# Side-chain replacements in a nanobody against HypA

The target is the hydrogenase maturation nickel metallochaperone HypA from Ravarandavirus, and the binder is a 124-residue nanobody. All structures here are computed, so every effect on binding is a prediction rather than a measurement.

Target sequence: MIQPETGIADQDLIEFQGYITFDFQDLEQLAGTLEIEKSYAIALAVTLEVAGKCQVDFVAYHKCESGILSEVARNKIGQGFPLLPEICSSCGQEVTRANTEYSFLIKGVKP

Starting design: EVQLVESGGGLVQPGGSLRLSCAASGFNFGDPNNIGWVRRAPGKGEELVARINTYSGSTSYADSVKGRFTISADISKNTAYLQMNSLRVEDTAVYYCAKLMFVGNSDKYVLQYWGQGTLVTVSS

Here is the predicted structure of the unmutated complex.
């Protein structure tokens, strides 16, 4: 059986870059919309960020209520887990690891 | 700057219909975006009523409105709509159009931007 390629195709980078907007998007949601694997989307995003074409952040959200999330912390990719505040500024509840979710966000860089 | 402007609210009798509109600017419906309608009724929290992914056309609805409400988008007009049929007194609320960002592989979301809201009153 032929093993899959381990690199990134130039055509995939060009196509992926065309879907990045100038507002932040959730990278996993974007990957799902484009029908590509999450791990591959992360690789594309990191490659574009190194090239100065986009910004990738790692963001922590507090699970406030009824499916609504509030951003409570953010780091650039590669800086590790952001420090969590004790209290969610949006709802006033305690922030814990159990009520926190994390995701990658991506945004295009304007020339 | 992102702006969302709702219109179409008003007073309607039970069983009636209304169509809400949401004119968007500052971003393009041709790109992957999620637009949702969130309602707030007195004494209740926020409820995400309907959502559409403007790129894929995928939709979802709250159980309370399934079969009665339809969300749609017109890319050329950069406008989303909520068609509300078979309205009930319990649908009385201020309806907000919002740009949503769903997080990870889940149905949880952040309200990135929202409009001023439009009041829908269902009363005899």

Residues are numbered sequentially along each chain, not by an antibody scheme.

The starting design sits on the target mainly through CDR3. Binder Y109 pairs its backbone with target G67 and L69, while binder V103 and V110 rest on the target strand residues Y61 and L69. Binder K99, M101, Q112 and Y113 meet the target loop from D23 to D26. CDR1 and CDR2 add contacts around target Y19, T21 and T33.

Each trial modifies the parent sequence, meaning the best design so far.

## 1. S106F

Binder S106, in CDR3, only grazes target Q29 and E101. The predicted effect of S106F on binding is strongly unfavorable. The variant cannot be placed reliably on the target, which suggests that this part of the loop does not accommodate a bulky aromatic ring.

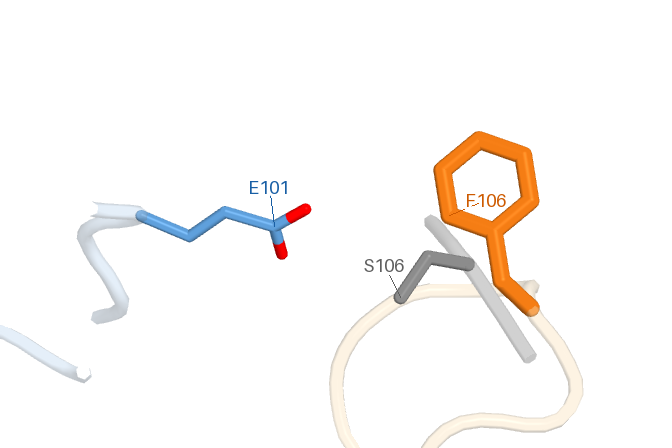
S106F near target E101, with the old side chain in gray, the new one in orange and the target in blue. Throughout, dashed lines are the polar contacts of just the one model drawn; the text goes by what most predictions agree on, which may be fewer bonds.

## 2. Y55V/K108H

Binder Y55, in CDR2, hydrogen-bonds to target Y19 and lies against it and T33. Binder K108, in CDR3, rests on target G67 and L69. When Y55V/K108H is applied, binding is expected to strengthen, and this variant becomes the parent sequence.

H108 keeps the lysine's contacts, adds packing against target K63 and hydrogen-bonds to target E101. V55 has no lasting contact, and binder N105 loses its backbone hydrogen bond to target E28. A largely neutral ring may suit the neighborhood of target K63 better than another positive charge, but neither replacement is tested alone.

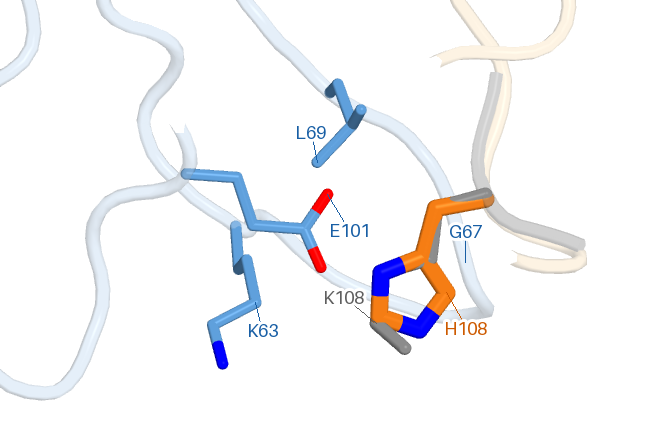
K108H with target K63, G67, L69 and E101.

## 3. V103N

Binder V103, in CDR3, sits against target Y61 and L69. In predicted binding, the V103N variant is essentially unchanged, and it is not carried forward.

The asparagine touches target D26 and hydrogen-bonds to target S103. Binder L48 and H108 gain hydrogen bonds to the backbone of target S66 and C64, respectively. Binder G104 loses its bonds to target D26 and Q29, and H108 its bond to target E101. The gains and losses plausibly cancel.

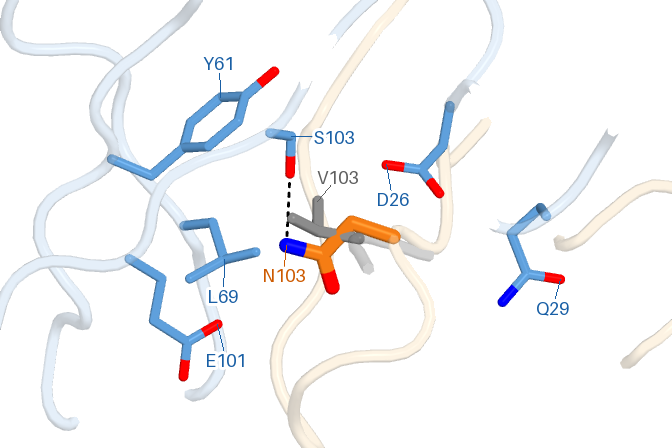
V103N among target D26, Q29, Y61, L69, E101 and S103.

## 4. S106K

Binder S106 lies at the fringe of target Q29 and E101. For S106K, binding is expected to fall. The lysine nevertheless forms a salt bridge with target E101, and binder K99 gains one with target D23. Fitting a long side chain here may cost more than these charge pairs return.

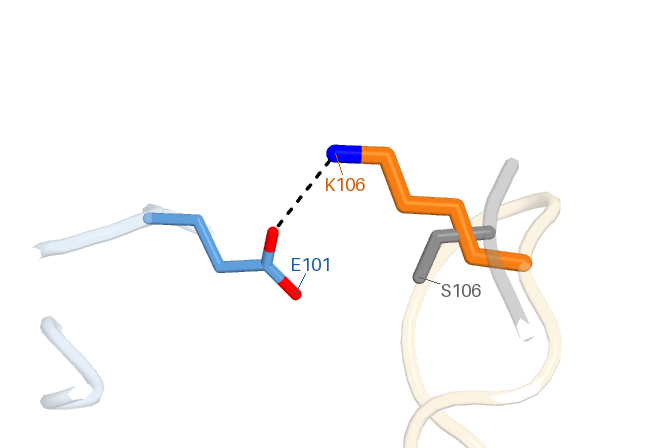
S106K beside target E101.

## 5. S106P

Proline replaces the same serine, with its faint contacts to target Q29 and E101. Relative to the parent sequence, S106P is predicted to make a much poorer binder. P106 holds no stable contact, and binder H108 comes off target G67. Proline restricts the backbone and removes an amide hydrogen, so it may distort CDR3.

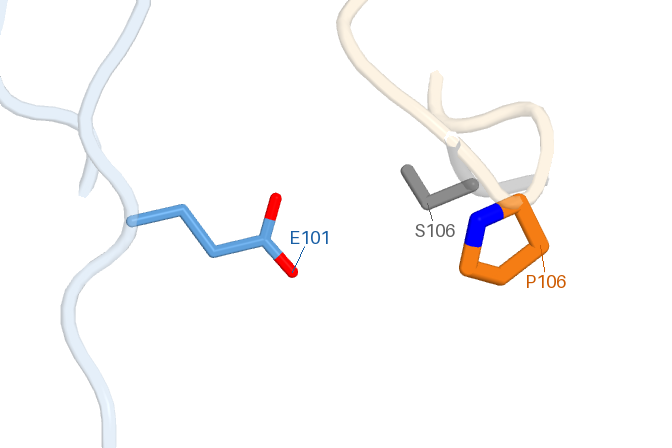
S106P beside target E101.

## 6. M101L/Q112L

In CDR3, binder M101 lies against target Q25, D26 and L105, and binder Q112 hydrogen-bonds to the backbone of target F24. The computed call on M101L/Q112L is strongly unfavorable for binding.

No dependable binding arrangement emerges. Leucine cannot make glutamine's side-chain hydrogen bond, and its branch may fit badly where flexible methionine lay. Either replacement, or both, could be responsible.

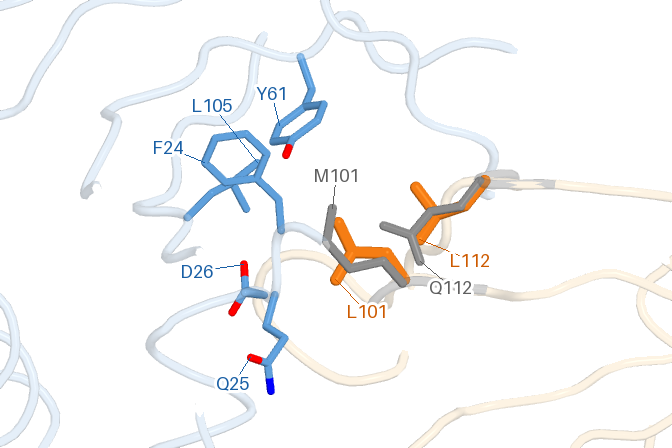
M101L/Q112L laid onto the earlier design's pose, with target F24, Q25, D26, Y61 and L105.

## 7. V110L

Binder V110, in CDR3, covers target Y61 and L69. With V110L, the hold on the target should weaken in the model. Leucine keeps Y61 but loses L69, and binder H108 loses its hydrogen bond to target E101. The longer side chain probably fits this hydrophobic patch less closely.

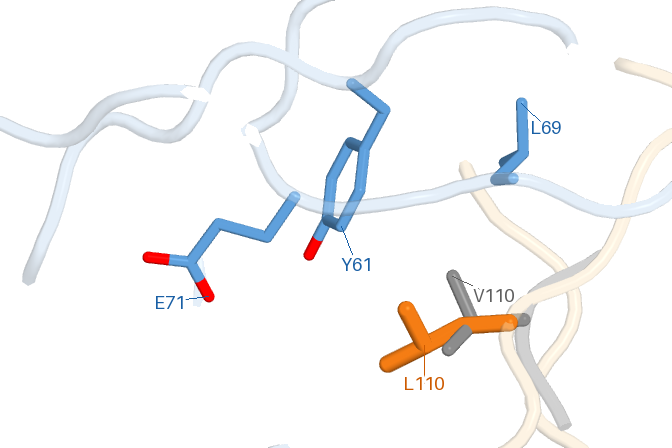
V110L with target Y61, L69 and E71.

## 8. F102W

Binder F102, in CDR3, leans on Q29 in a target helix. The F102W variant is impaired in predicted binding. Tryptophan still meets Q29, but binder H108 loses its bond to target E101 and binder Y109 its packing on target G67. The larger ring may displace the loop while gaining nothing from its polar neighbor.

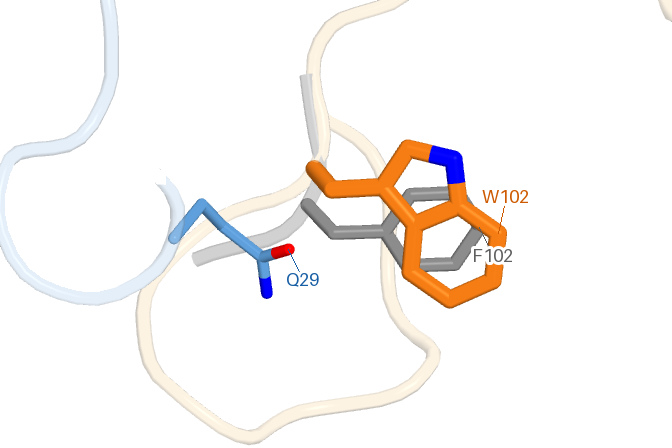
F102W beside target Q29.

## 9. V110I

Isoleucine adds one carbon to binder V110, which contacts target Y61 and L69. For V110I, the model expects binding to fall. Both contacts survive, but the bond from binder H108 to target E101 disappears. As with leucine, a little extra bulk seems enough to disturb the neighboring loop.

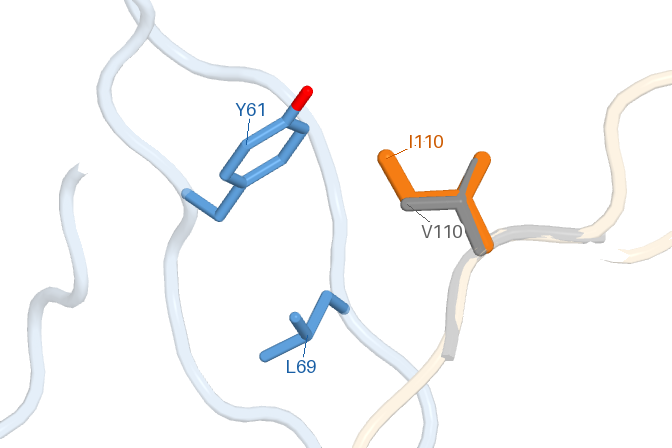
V110I with target Y61 and L69.

## 10. Y113F

In the parent sequence, binder Y113 at the end of CDR3 only brushes target D23. Y113F yields a binder predicted to be about equivalent, and it is not kept. Phenylalanine rests against D23, so the tyrosine hydroxyl appears to contribute little in this background.

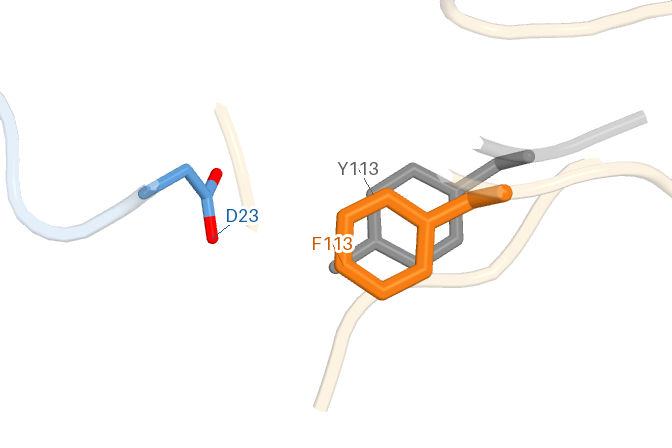
Y113F beside target D23.

## 11. V103Y

Tyrosine replaces binder V103, which rests on target Y61 and L69. The predicted effect of V103Y on binding is strongly unfavorable. The model finds no convincing placement for the variant. Since asparagine is tolerated here, size is a likelier cause than polarity.

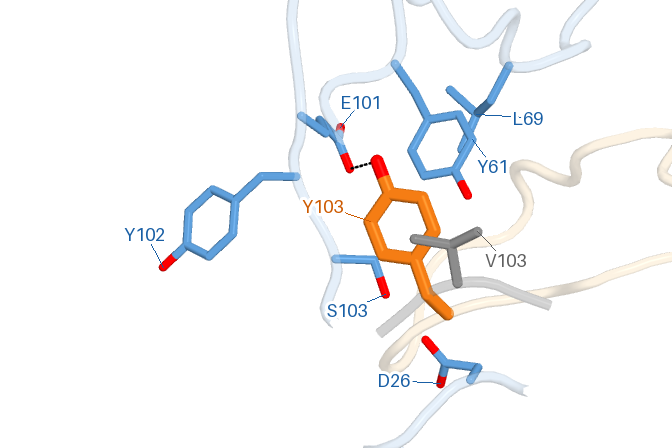
V103Y among target D26, Y61, L69, E101, Y102 and S103.

## 12. D31S

Binder D31, in CDR1, touches target T21 in the starting design but has no persistent contact in the parent sequence. When D31S is applied, binding is expected to stay about the same. Serine finds no steady partner either, consistent with a peripheral position, and D31 is retained.

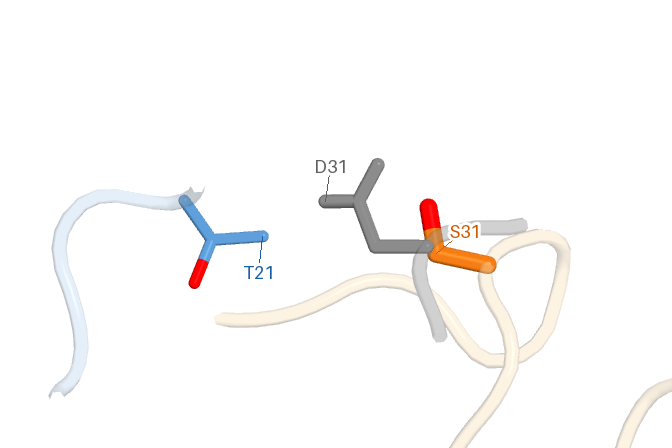
D31S near target T21.

## 13. D107A

Binder D107, in CDR3, makes only glancing contact with target G67. In modeled binding, the D107A variant is about unchanged, so aspartate stays. Alanine has no regular contact, and the acidic group seems to do little for this parent sequence.

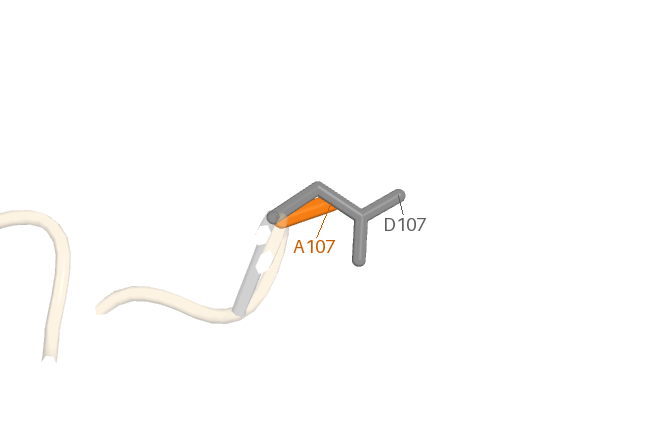
D107A, with no target residue close enough to be drawn.

## 14. M101H/H108T

Binder M101 contacts target Q25, D26 and L105. Binder H108 lies against target K63, G67 and L69 and hydrogen-bonds to target E101. For M101H/H108T, the model expects binding to fall sharply.

The variant has no well-defined position on the target. A rigid polar ring may substitute poorly for methionine, and threonine may be too short to span histidine's contacts. The two effects cannot be separated.

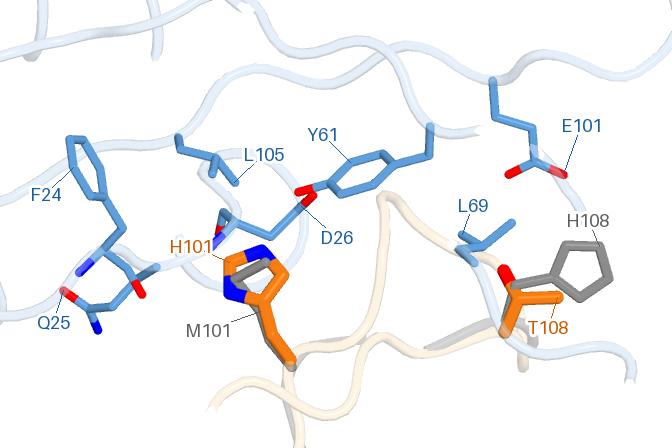
M101H/H108T with target F24, Q25, D26, Y61, L69, E101 and L105.

## 15. S106R

Arginine replaces binder S106, which skims target Q29 and E101. Relative to the parent sequence, S106R is predicted to make a poorer binder. As with lysine, salt bridges form from this position to target E101 and from binder K99 to target D23. Those contacts do not explain the decline, but the loop may need a small residue that leaves its backbone free.

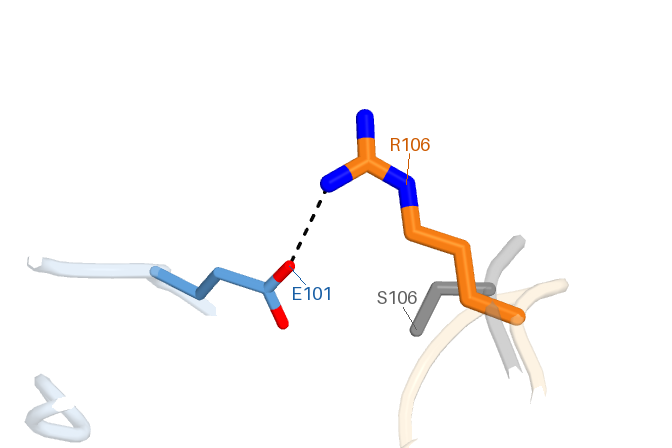
S106R beside target E101.

## 16. Y113H

Histidine replaces binder Y113, which scarcely reaches target D23. The computed call on Y113H is favorable for binding, and the variant becomes the parent sequence.

H113 hydrogen-bonds to target D23, and binder K99 gains a salt bridge to the same residue. The compact ring probably places a donor near the carboxylate, which phenylalanine cannot do, while leaving room for the lysine.

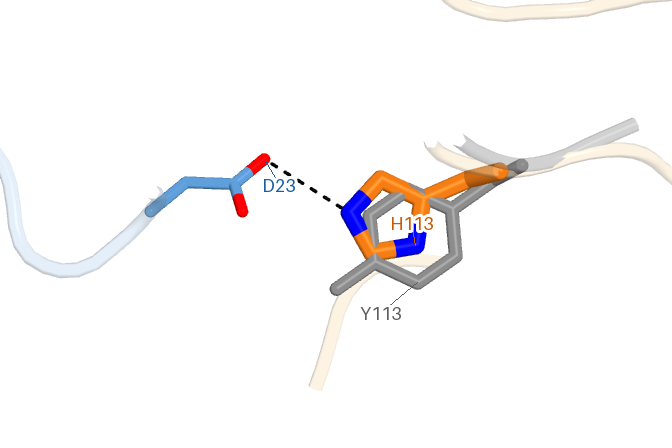
Y113H beside target D23.

## 17. H113R

Binder H113 now hydrogen-bonds to target D23. When H113R is applied, binding is expected to weaken. Arginine does form a salt bridge with D23, but its length and flexibility may make that interaction more costly than histidine's short-reach hydrogen bond.

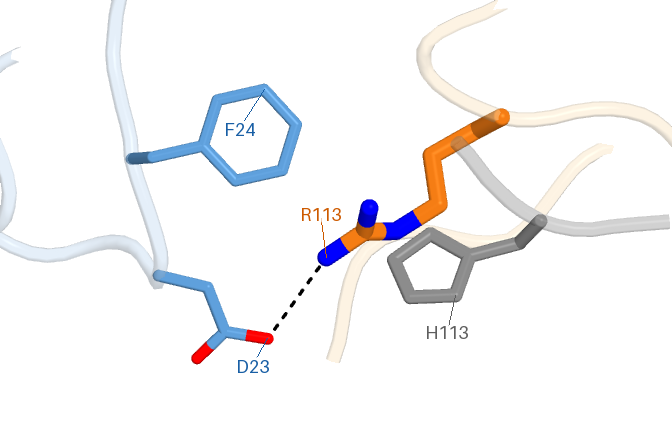
H113R with target D23 and F24.

## 18. F102Q

In the current parent sequence, binder F102 has only marginal contact with target D26 and Q29. The F102Q variant is improved in predicted binding and becomes the parent sequence.

Glutamine touches those residues just as lightly. Elsewhere, binder framework residue L48 gains a backbone pairing with target S66 and contact with target G67, and binder D107 forms a salt bridge with target K63. Binder Y109 loses its packing on target G67 and I68. With tryptophan predicted to do worse, a flexible polar side chain may suit this polar spot better and let the loop settle differently.

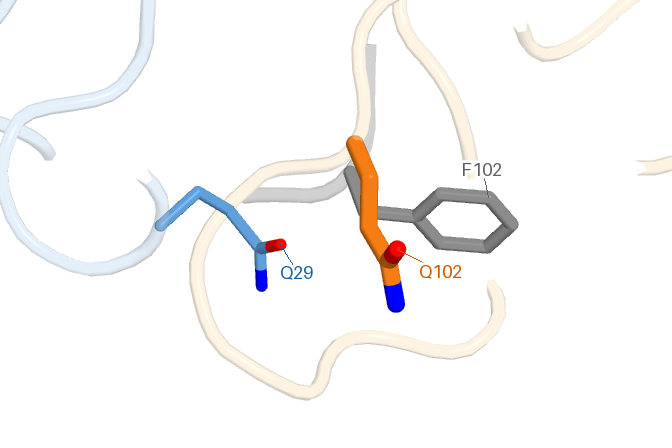
F102Q beside target Q29.

## 19. V110F/H113N

Binder V110 sits on target Y61 and L69, while binder H113 rests against target D23 and hydrogen-bonds to it. For V110F/H113N, the model expects binding to fall steeply.

F110 still contacts Y61 and L69, but N113 has no stable partner. Crowding at binder position 110 would agree with the leucine and isoleucine results, although losing the D23 bond may also matter.

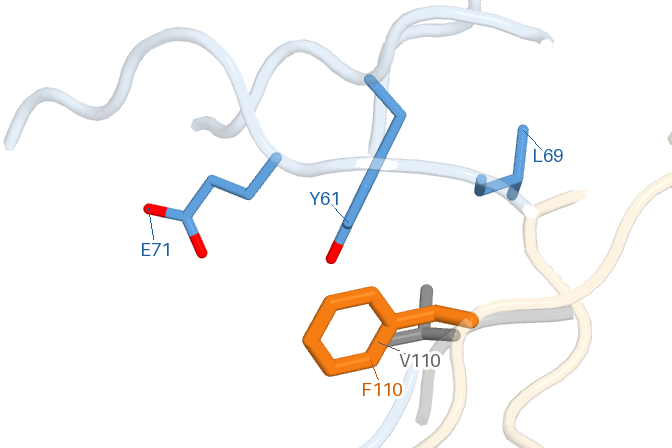
V110F with target Y61, L69 and E71.

## The resulting design

The best design is the variant from trial 18, carrying Y55V/F102Q/K108H/Y113H. It is predicted to bind far better than the starting design, and its interface is modeled with confidence.

Final sequence: EVQLVESGGGLVQPGGSLRLSCAASGFNFGDPNNIGWVRRAPGKGEELVARINTVSGSTSYADSVKGRFTISADISKNTAYLQMNSLRVEDTAVYYCAKLMQVGNSDHYVLQHWGQGTLVTVSS

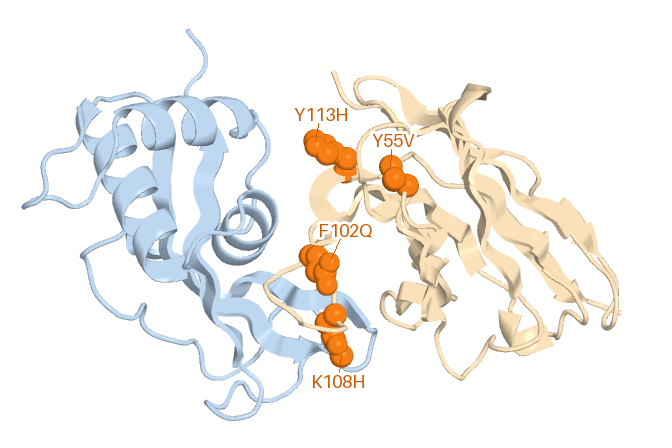
The whole final complex, with the target pale blue, the binder pale orange and the side chains that differ from the start as orange spheres.

## What this target wants from a binder

The predictions favor an interface carried by CDR3 across two regions. On the target stretch from Y61 to L69, binder Y109 and framework L48 supply backbone pairing. Beside them, the preferred binder residues are valine at 110 and a compact valine or asparagine at 103. Binder H108 packs broadly here and, in the final design, hydrogen-bonds to the backbone of target C64, though its individual contribution is untested.

Along the target stretch from D23 to Q29, the predictions favor histidine at binder position 113 as a partner for target D23, and glutamine over an aromatic ring at binder position 102. Binder G104 adds backbone hydrogen bonds. Binder M101 and Q112 seem worth preserving, although the evidence comes only from paired replacements.

The predictions disfavor extra bulk at binder positions 102 and 110, a large ring at 103, and large residues or proline in place of S106. They also argue against reaching for the target's acidic residues with long basic side chains: at binder positions 106 and 113, the salt bridges form, yet predicted binding falls.